Mutations in a nanobody designed against YbaA

The target was YbaA, an uncharacterized protein from Escherichia coli O157:H7: MKYVDGFVVAVPADKKDAYREMAAKAAPLFKEFGALRIVECWASDVPDGKVTDFRMAVKAEENEEVVFSWIEYPSKEVRDAANQKMMSDPRMKEFGESMPFDGKRMIYGGFESIIDE

The binder was a nanobody (VHH) with this starting sequence: EVQLVESGGGLVQPGGSLRLSCAASGFTQLFYYLSWVRQAPGKGLEWVATISTFGNEKYYVDSVKGRFTISRDNAKKSLYLQMNSLRAEDTAVYYCARSLAGNVVDPDNLYFDHRGQGTLVTVSS

Predicted structure:
């Protein structure tokens, strides 16, 4: 069963292309360290909720859109090892320095697959 | 298991300096921010400083700006707090903590999922 890192991020709408460029450069590094698949999704039809919604989850501002992303690994062990190696990789530091969004409002977690069809 | 081990505390005169260290192990540190929080005798926890994974974002509570510097060394899995121009009100047990980025910089809504045992800093003449 795959292991998944999930992300929700609020990105200024006028920085969509900068975000895409960063994500495209970062994806091969994740694959180099063992990721199977990386998907980055820009908001298209994200409804507002009364109790909660994607925008509330990240305190998205009026000029921002939500990105929903995930990284699939073959196991938690592979994911943990990959993340450890990336901590010391200077290419990852370079991406962190040029993030086109407010990292304080990013949410993230690791998830075990319970259905994978 | 998650381990955060603080060191470097001690007795120091007002105006003096100390450097705190935290050894972090037992977790994947990518995407975690690391923080220093403190607890003065008989008081609640106060957020002090936070640093992003790669050190490109650093945040401080107003009372320590210009005096304290947070840093981290990812190769050594270590977090540091350089404390200069210490004052009596800086007396506290200092804890190293990990957290998701978004909710740590709000002193009224302090949250972290793990912290160490702390290191005592006493600023006294």
């Amino acid at each position: 069963m795959k292991y998944v890192d999930g992300f929700v991020v609020a990105v200024p709408a006028d920085k969509k292309d900068a975000y895409r460029e960063m994500a495209a450069k970062a994806a091969p590094l994740f694959k180099e360290f063992g990721a199977l698949r990386i998907v980055e999704c820009w908001a298209s039809d994200v409804p507002d909720g009364k109790v909660t919604d994607f925008r509330m989850a990240v305190k998205a501002e009026e000029n921002e859109e939500v990105v929903f992303s995930w990284i699939e690994y073959p196991s938690k062990e592979v994911r943990d090892a990959a993340n450890q190696k990336m901590m010391s990789d200077p290419r990852m530091k370079e991406f962190g320095e040029s993030m086109p969004f407010d990292g304080k409002r990013m949410i993230y977690g690791g998830f075990e697959s319970i259905i994978d069809e | 298991e998650v381990q955060l081990v603080e060191s470097g505390g001690g007795l120091v005169q007002p105006g003096g300096s100390l450097r705190l260290s935290c050894a972090a192990s037992g977790f994947t540190q990518l995407f975690y921010y690391l923080s220093w929080v403190r607890q003065a005798p008989g008081k609640g926890l106060e957020w002090v400083a936070t640093i992003s994974t790669f050190g490109n974002e650093k945040y401080y509570v107003d009372s320590v700006k210009g005096r304290f510097t947070i840093s981290r060394d990812n190769a050594k899995k270590s977090l540091y707090l350089q404390m200069n121009s210490l004052r009596a009100e800086d007396t506290a047990v200092y804890y190293c903590a990990r957290s998701l980025a978004g909710n740590v910089v709000d002193p009224d809504n302090l949250y972290f999922d793990h912290r160490g045992q702390g290191t005592l800093v006493t600023v006294s003449s």

The site on YbaA was largely helical, taking in F30, much of the stretch from R79 to E97, and G103 and K104. Strands contributed F7 and Y108, and loops contributed M99, D102 and M106. Residues were numbered sequentially along each chain, not by an antibody scheme. All structures and outcomes here were computational predictions, and none was measured. Each trial mutated the template, meaning the best design up to that point.

Trial 1 made Q29→F in CDR1. The starting nanobody had no reliable placement on YbaA, so Q29 had no known partners. Computed binding went down, and the mutation was dropped. The mutant's placement was also uncertain, leaving no contacts to explain the result.

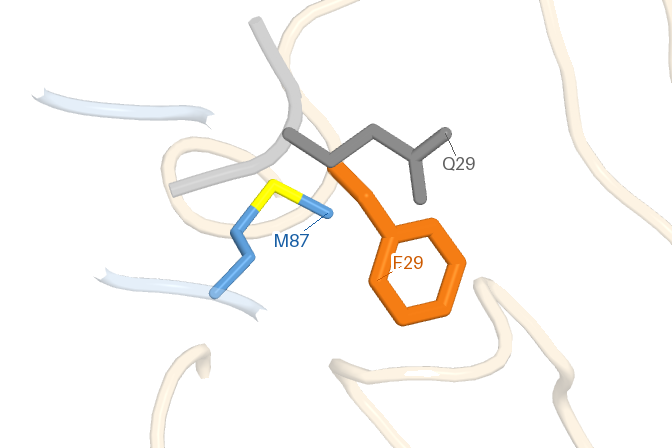
Q29→F near target M87, with the old side chain in gray, the new one in orange and the target in blue. Throughout, dashed lines are the polar contacts of just the one model drawn; the text counts only contacts that most of the models share.

Trial 2 made V105→P in CDR3, where the valine's contacts were likewise unknown. The proline was predicted to be tolerated, with no real gain. The binding mode remained unresolved, and the template kept its valine.

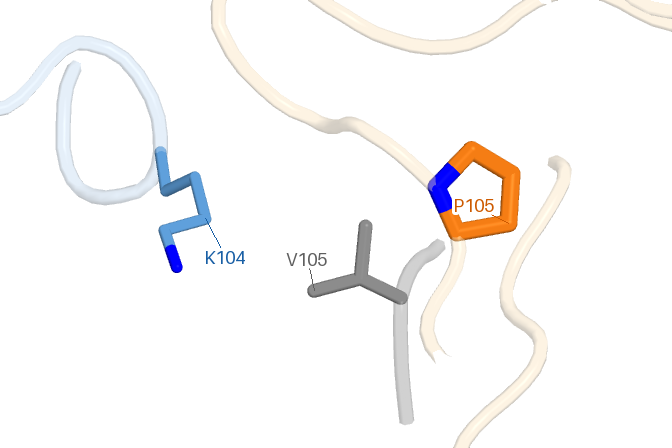
V105→P, shown with target K104.

Trial 3 tested G102→Q, at a CDR3 glycine with no assignable contacts. The modelled interaction got weaker, so glycine stayed. There was still no dependable picture of the complex from which to infer a cause.

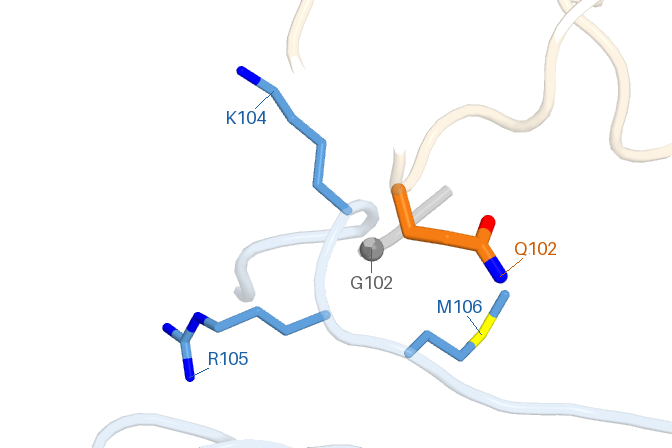
G102→Q, shown with target K104, R105 and M106.

Trial 4, F27→Y, added a hydroxyl to a CDR1 ring whose partners were unknown. This was expected to enhance affinity, and the mutant became the template. The nanobody now had a defined placement, with the Y27 backbone hydrogen-bonded to target Q84. That bond did not involve the hydroxyl, so the contacts left tyrosine's advantage unexplained.

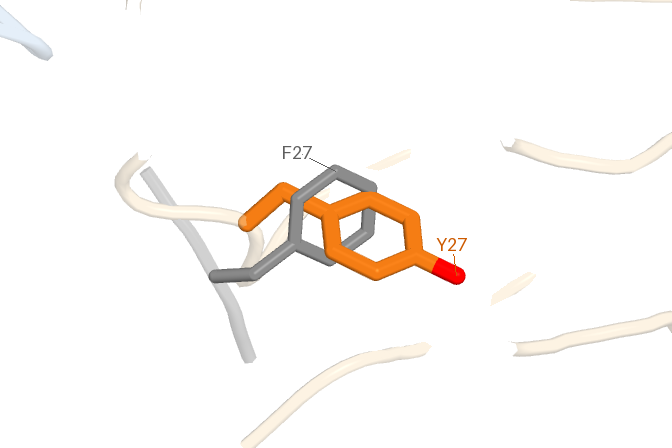
F27→Y, with no target residue near enough to draw.

Trial 5 made A101→P in CDR3, where alanine had only grazed target G103, K104, M106 and Y108. Computed binding went up sharply, and the proline was carried forward. P101 rested against target M106, while the backbone of binder L30 gained a hydrogen bond to target Y108. The ring probably offered the methionine more nonpolar surface while restraining the loop in a suitable shape.

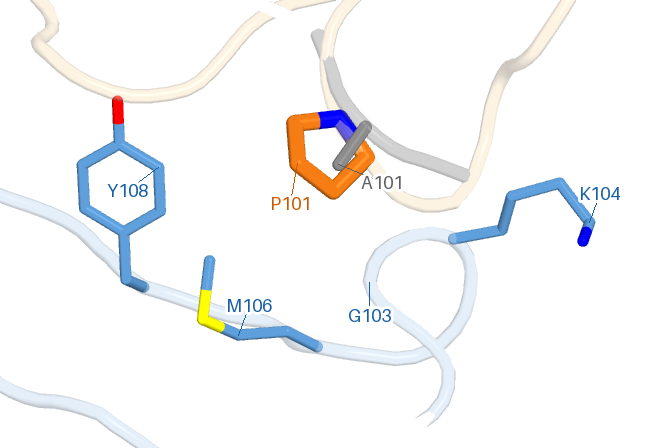
A101→P, shown with target G103, K104, M106 and Y108.

Trial 6, E57→Q, neutralized a CDR2 glutamate that lay close to another negative charge, target D102. The mutation was predicted to be damaging and was discarded. Q57 found no lasting partner. Binder L30 lost its hydrogen bond to target Y108, binder Y33 lost one to the target G103 backbone, and binder F54 left target K93. Any relief of repulsion seemed to be outweighed by these losses.

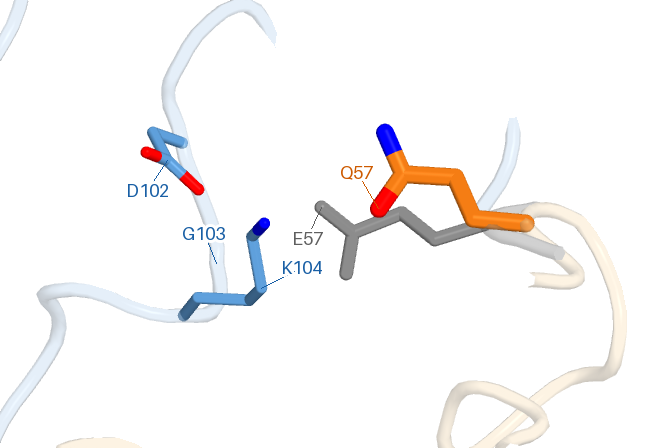
E57→Q, shown with target D102, G103 and K104.

Trial 7 tested V104→N in CDR3, where the valine lay against target K104. The modelled interaction weakened, and valine was retained. N104 made no consistent contact. Binder Q29 traded its packing against target Y108 for a hydrogen bond to R79, and CDR1 lost backbone bonds to target Q84 and Y108. The lysine's long hydrocarbon stem may have suited a nonpolar neighbour better than an amide.

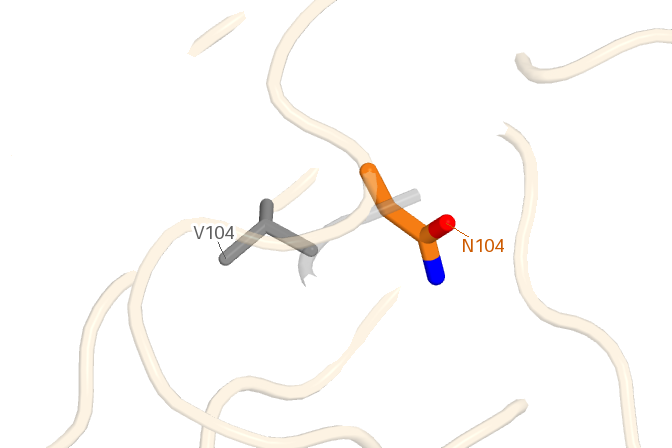
V104→N, with the old binder overlaid on the new pose and no target residue near enough to draw.

Trial 8 made V105→P on the template carrying Y27 and P101, in which V105 had no persistent contact with YbaA. The mutation was predicted to be advantageous and joined the template. P105 did not engage the target either, and binder F54 and N56 lost their packing against target K93 and E97, so contacts did not explain the gain. Proline may have stiffened CDR3 in a way that mattered only once the nanobody was seated, which would fit its neutral result in trial 2.

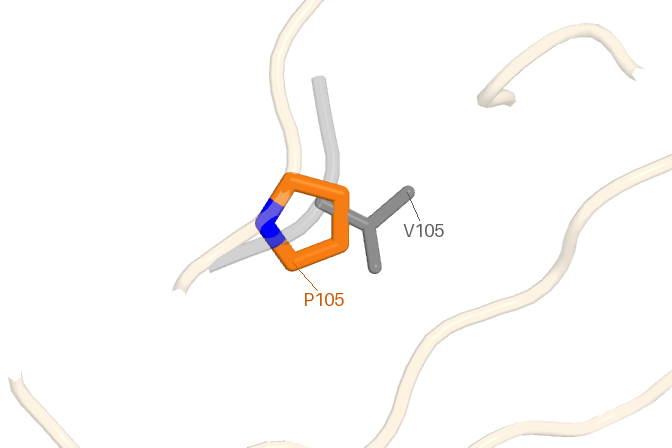
V105→P, with no target residue within drawing range.

Trial 9 made T28→L in CDR1. The threonine touched target D80, and its backbone hydrogen-bonded to target R79 and N83. Computed binding dipped slightly, so T28 stayed. Leucine preserved those contacts, but its neighbours rearranged: Q29 gained bonds to target R79 and Y108, the backbone bond to Y108 passed from binder L30 to F31, and F31 left target M99. A larger nonpolar group may have been a poorer match for the aspartate.

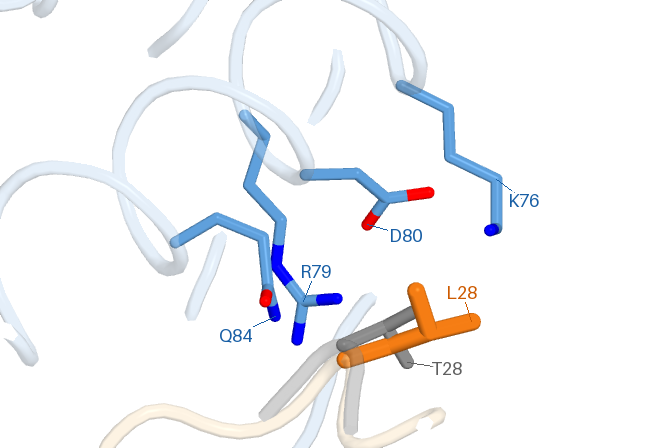
T28→L, shown with target K76, R79, D80 and Q84.

Trial 10, P101→R, replaced the proline resting on target M106. It was expected to reduce affinity greatly and was rejected. Arginine lay against target G103 and bonded to its backbone. Despite some gains elsewhere, binder L30 came away from target N83, and binder F31 from target F95 and M99. Taken with alanine's result, this suggested that the position favoured a compact, rigid residue with enough nonpolar surface to meet M106.

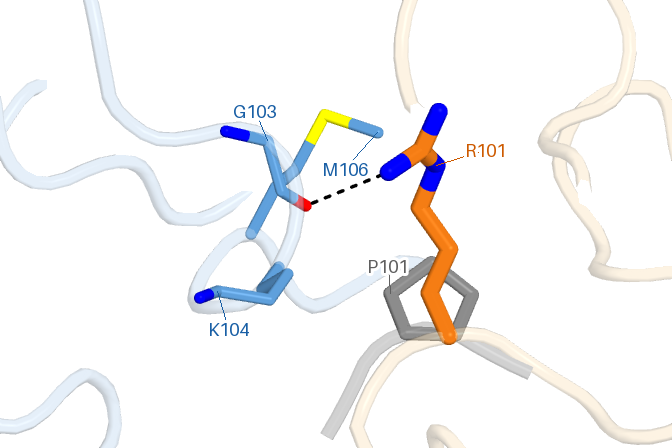
P101→R, shown with target G103, K104 and M106.

Trial 11, Q29→G, removed a side chain that now leaned on target Y108. The modelled interaction became slightly weaker, and the template was unchanged. Glycine only brushed target R79, N83 and Y108, and binder T28 lost its backbone bond to R79. New packing of binder T53 and N74 against target M87 and S88 may have partly offset the missing side chain.

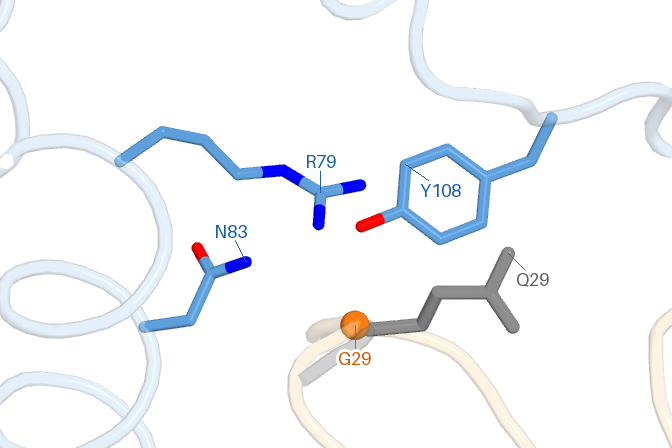
Q29→G, shown with target R79, N83 and Y108.

Trial 12 tested Y33→H in CDR1. The tyrosine lay against target G103 and K104 and hydrogen-bonded to the backbone of both. Computed binding fell steeply, and tyrosine was kept. Histidine hardly reached either residue, binder Y59 lost its bond to target K104, and binder F31 left target M99. The shorter ring probably could not span the distance covered by tyrosine and its hydroxyl.

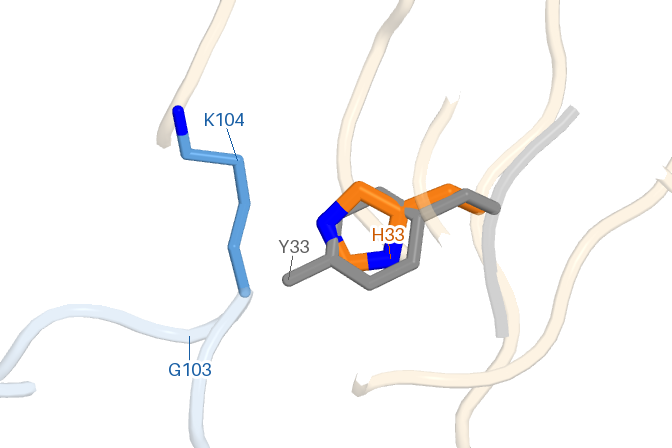
Y33→H, shown with target G103 and K104.

Trial 13 made L30→F in CDR1. The leucine nestled among target F30, N83, M86 and M87, with its backbone bonded to target Y108. The change was predicted to be severely damaging and was dropped. The new residue kept that bond and touched target N83, M86 and M92, but no longer F30 or M87. Binder F31 left target F95, and binder Y33 lost its bond to target G103. The ring was probably too bulky for this hollow and displaced its neighbours.

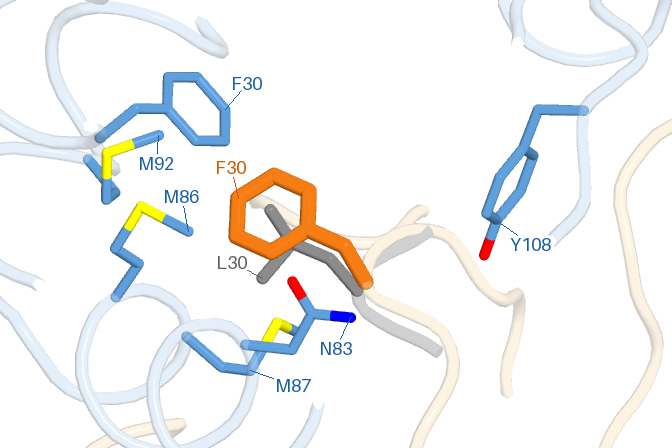
Binder L30→F, shown with target F30, N83, M86, M87, M92 and Y108.

Trial 14, Q29→L, put a nonpolar residue in place of the glutamine beside target Y108. Computed binding was essentially unchanged, and Q29 remained. Leucine also lay against Y108, although binder F31 and Y33 lost packing against target F95 and G103. A medium-sized side chain seemed sufficient, with or without an amide, since glycine had fared slightly worse and phenylalanine, in the unplaced starting design, worse.

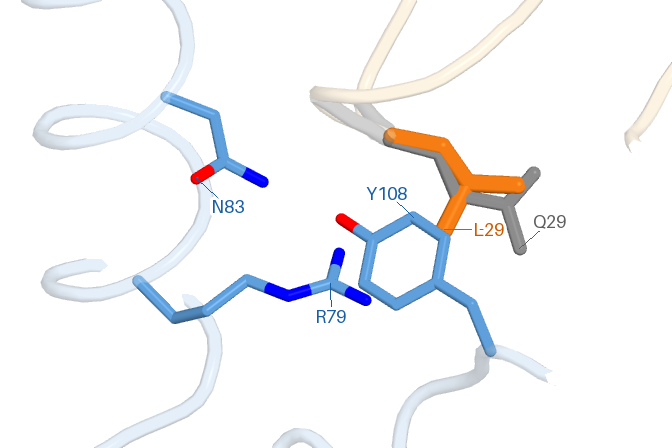
Q29→L, shown with target R79, N83 and Y108.

Trial 15, E57→K, reversed the charge near target D102. In this template the glutamate also hydrogen-bonded to the target G103 backbone. The modelled interaction got much weaker, so E57 stayed. Lysine formed no salt bridge or other stable contact, binder F31 left target F95 and M99, and binder Y33 lost its bond to G103. With glutamine also unfavourable, the carboxylate's role as a hydrogen-bond acceptor appeared to matter more than the nearby like charge.

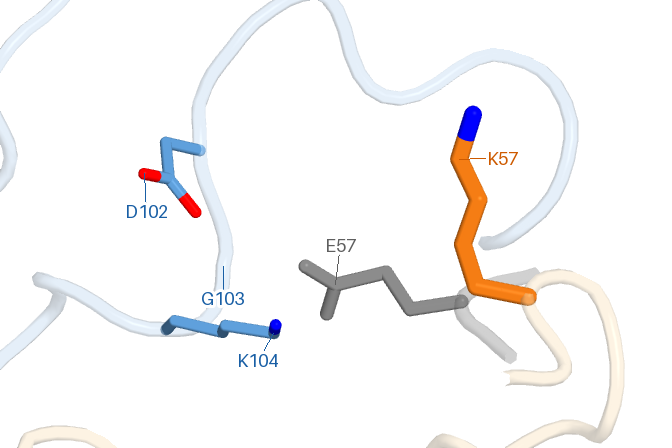
E57→K, shown with target D102, G103 and K104.

Trial 16 made G102→E in CDR3, where the glycine shared a backbone-to-backbone hydrogen bond with target K104. This was expected to reduce affinity substantially and was not kept. Glutamate had no regular partner, and although some new contacts formed elsewhere, binder Y27 and T28 lost their bonds to target Q84 and R79. Glycine's small size or flexibility probably allowed the close backbone approach, consistent with glutamine's earlier setback.

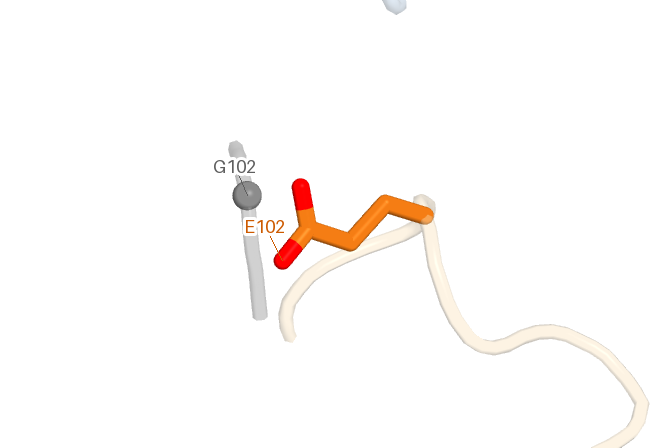
G102→E, with the old binder overlaid on the new pose and no target residue close enough to show.

The best design came from trial 8 and carried F27→Y/A101→P/V105→P. It had a confidently modelled interface and far better computed binding than the start: EVQLVESGGGLVQPGGSLRLSCAASGYTQLFYYLSWVRQAPGKGLEWVATISTFGNEKYYVDSVKGRFTISRDNAKKSLYLQMNSLRAEDTAVYYCARSLPGNVPDPDNLYFDHRGQGTLVTVSS

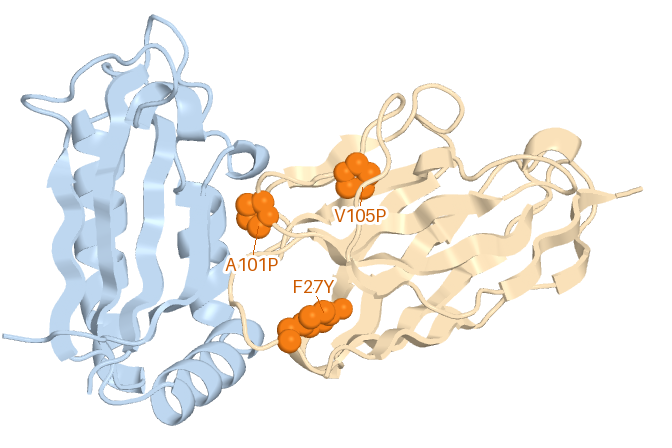
The final complex, with YbaA in pale blue, the nanobody in pale orange and its Y27, P101 and P105 side chains as orange spheres.

Overall, the predictions favoured a binder that covered YbaA's methionine-rich surface with well-fitted nonpolar side chains. Binder L30 sat among target F30, M86 and M87, binder F31 met target F7, F95, M99, M106 and Y108, and binder Y32, F54 and N74 gathered around target M87. The backbone of binder residues 27, 28 and 30 added hydrogen bonds. Tyrosine was preferred at 27, while side-chain changes at 28 and 29 cost little once the nanobody was seated.

Around target G103, K104 and M106, the predictions favoured tyrosine's reach at binder position 33, glutamate at 57, proline at 101, glycine at 102 and nonpolar valine at 104, with binder Y59 bonding to the lysine and P105 helping without direct contact. They disfavoured extra bulk at 30, a shorter ring at 33, a long charged residue at 101, an added side chain at 102, an amide at 104, and replacing E57 merely because it lay near a like charge.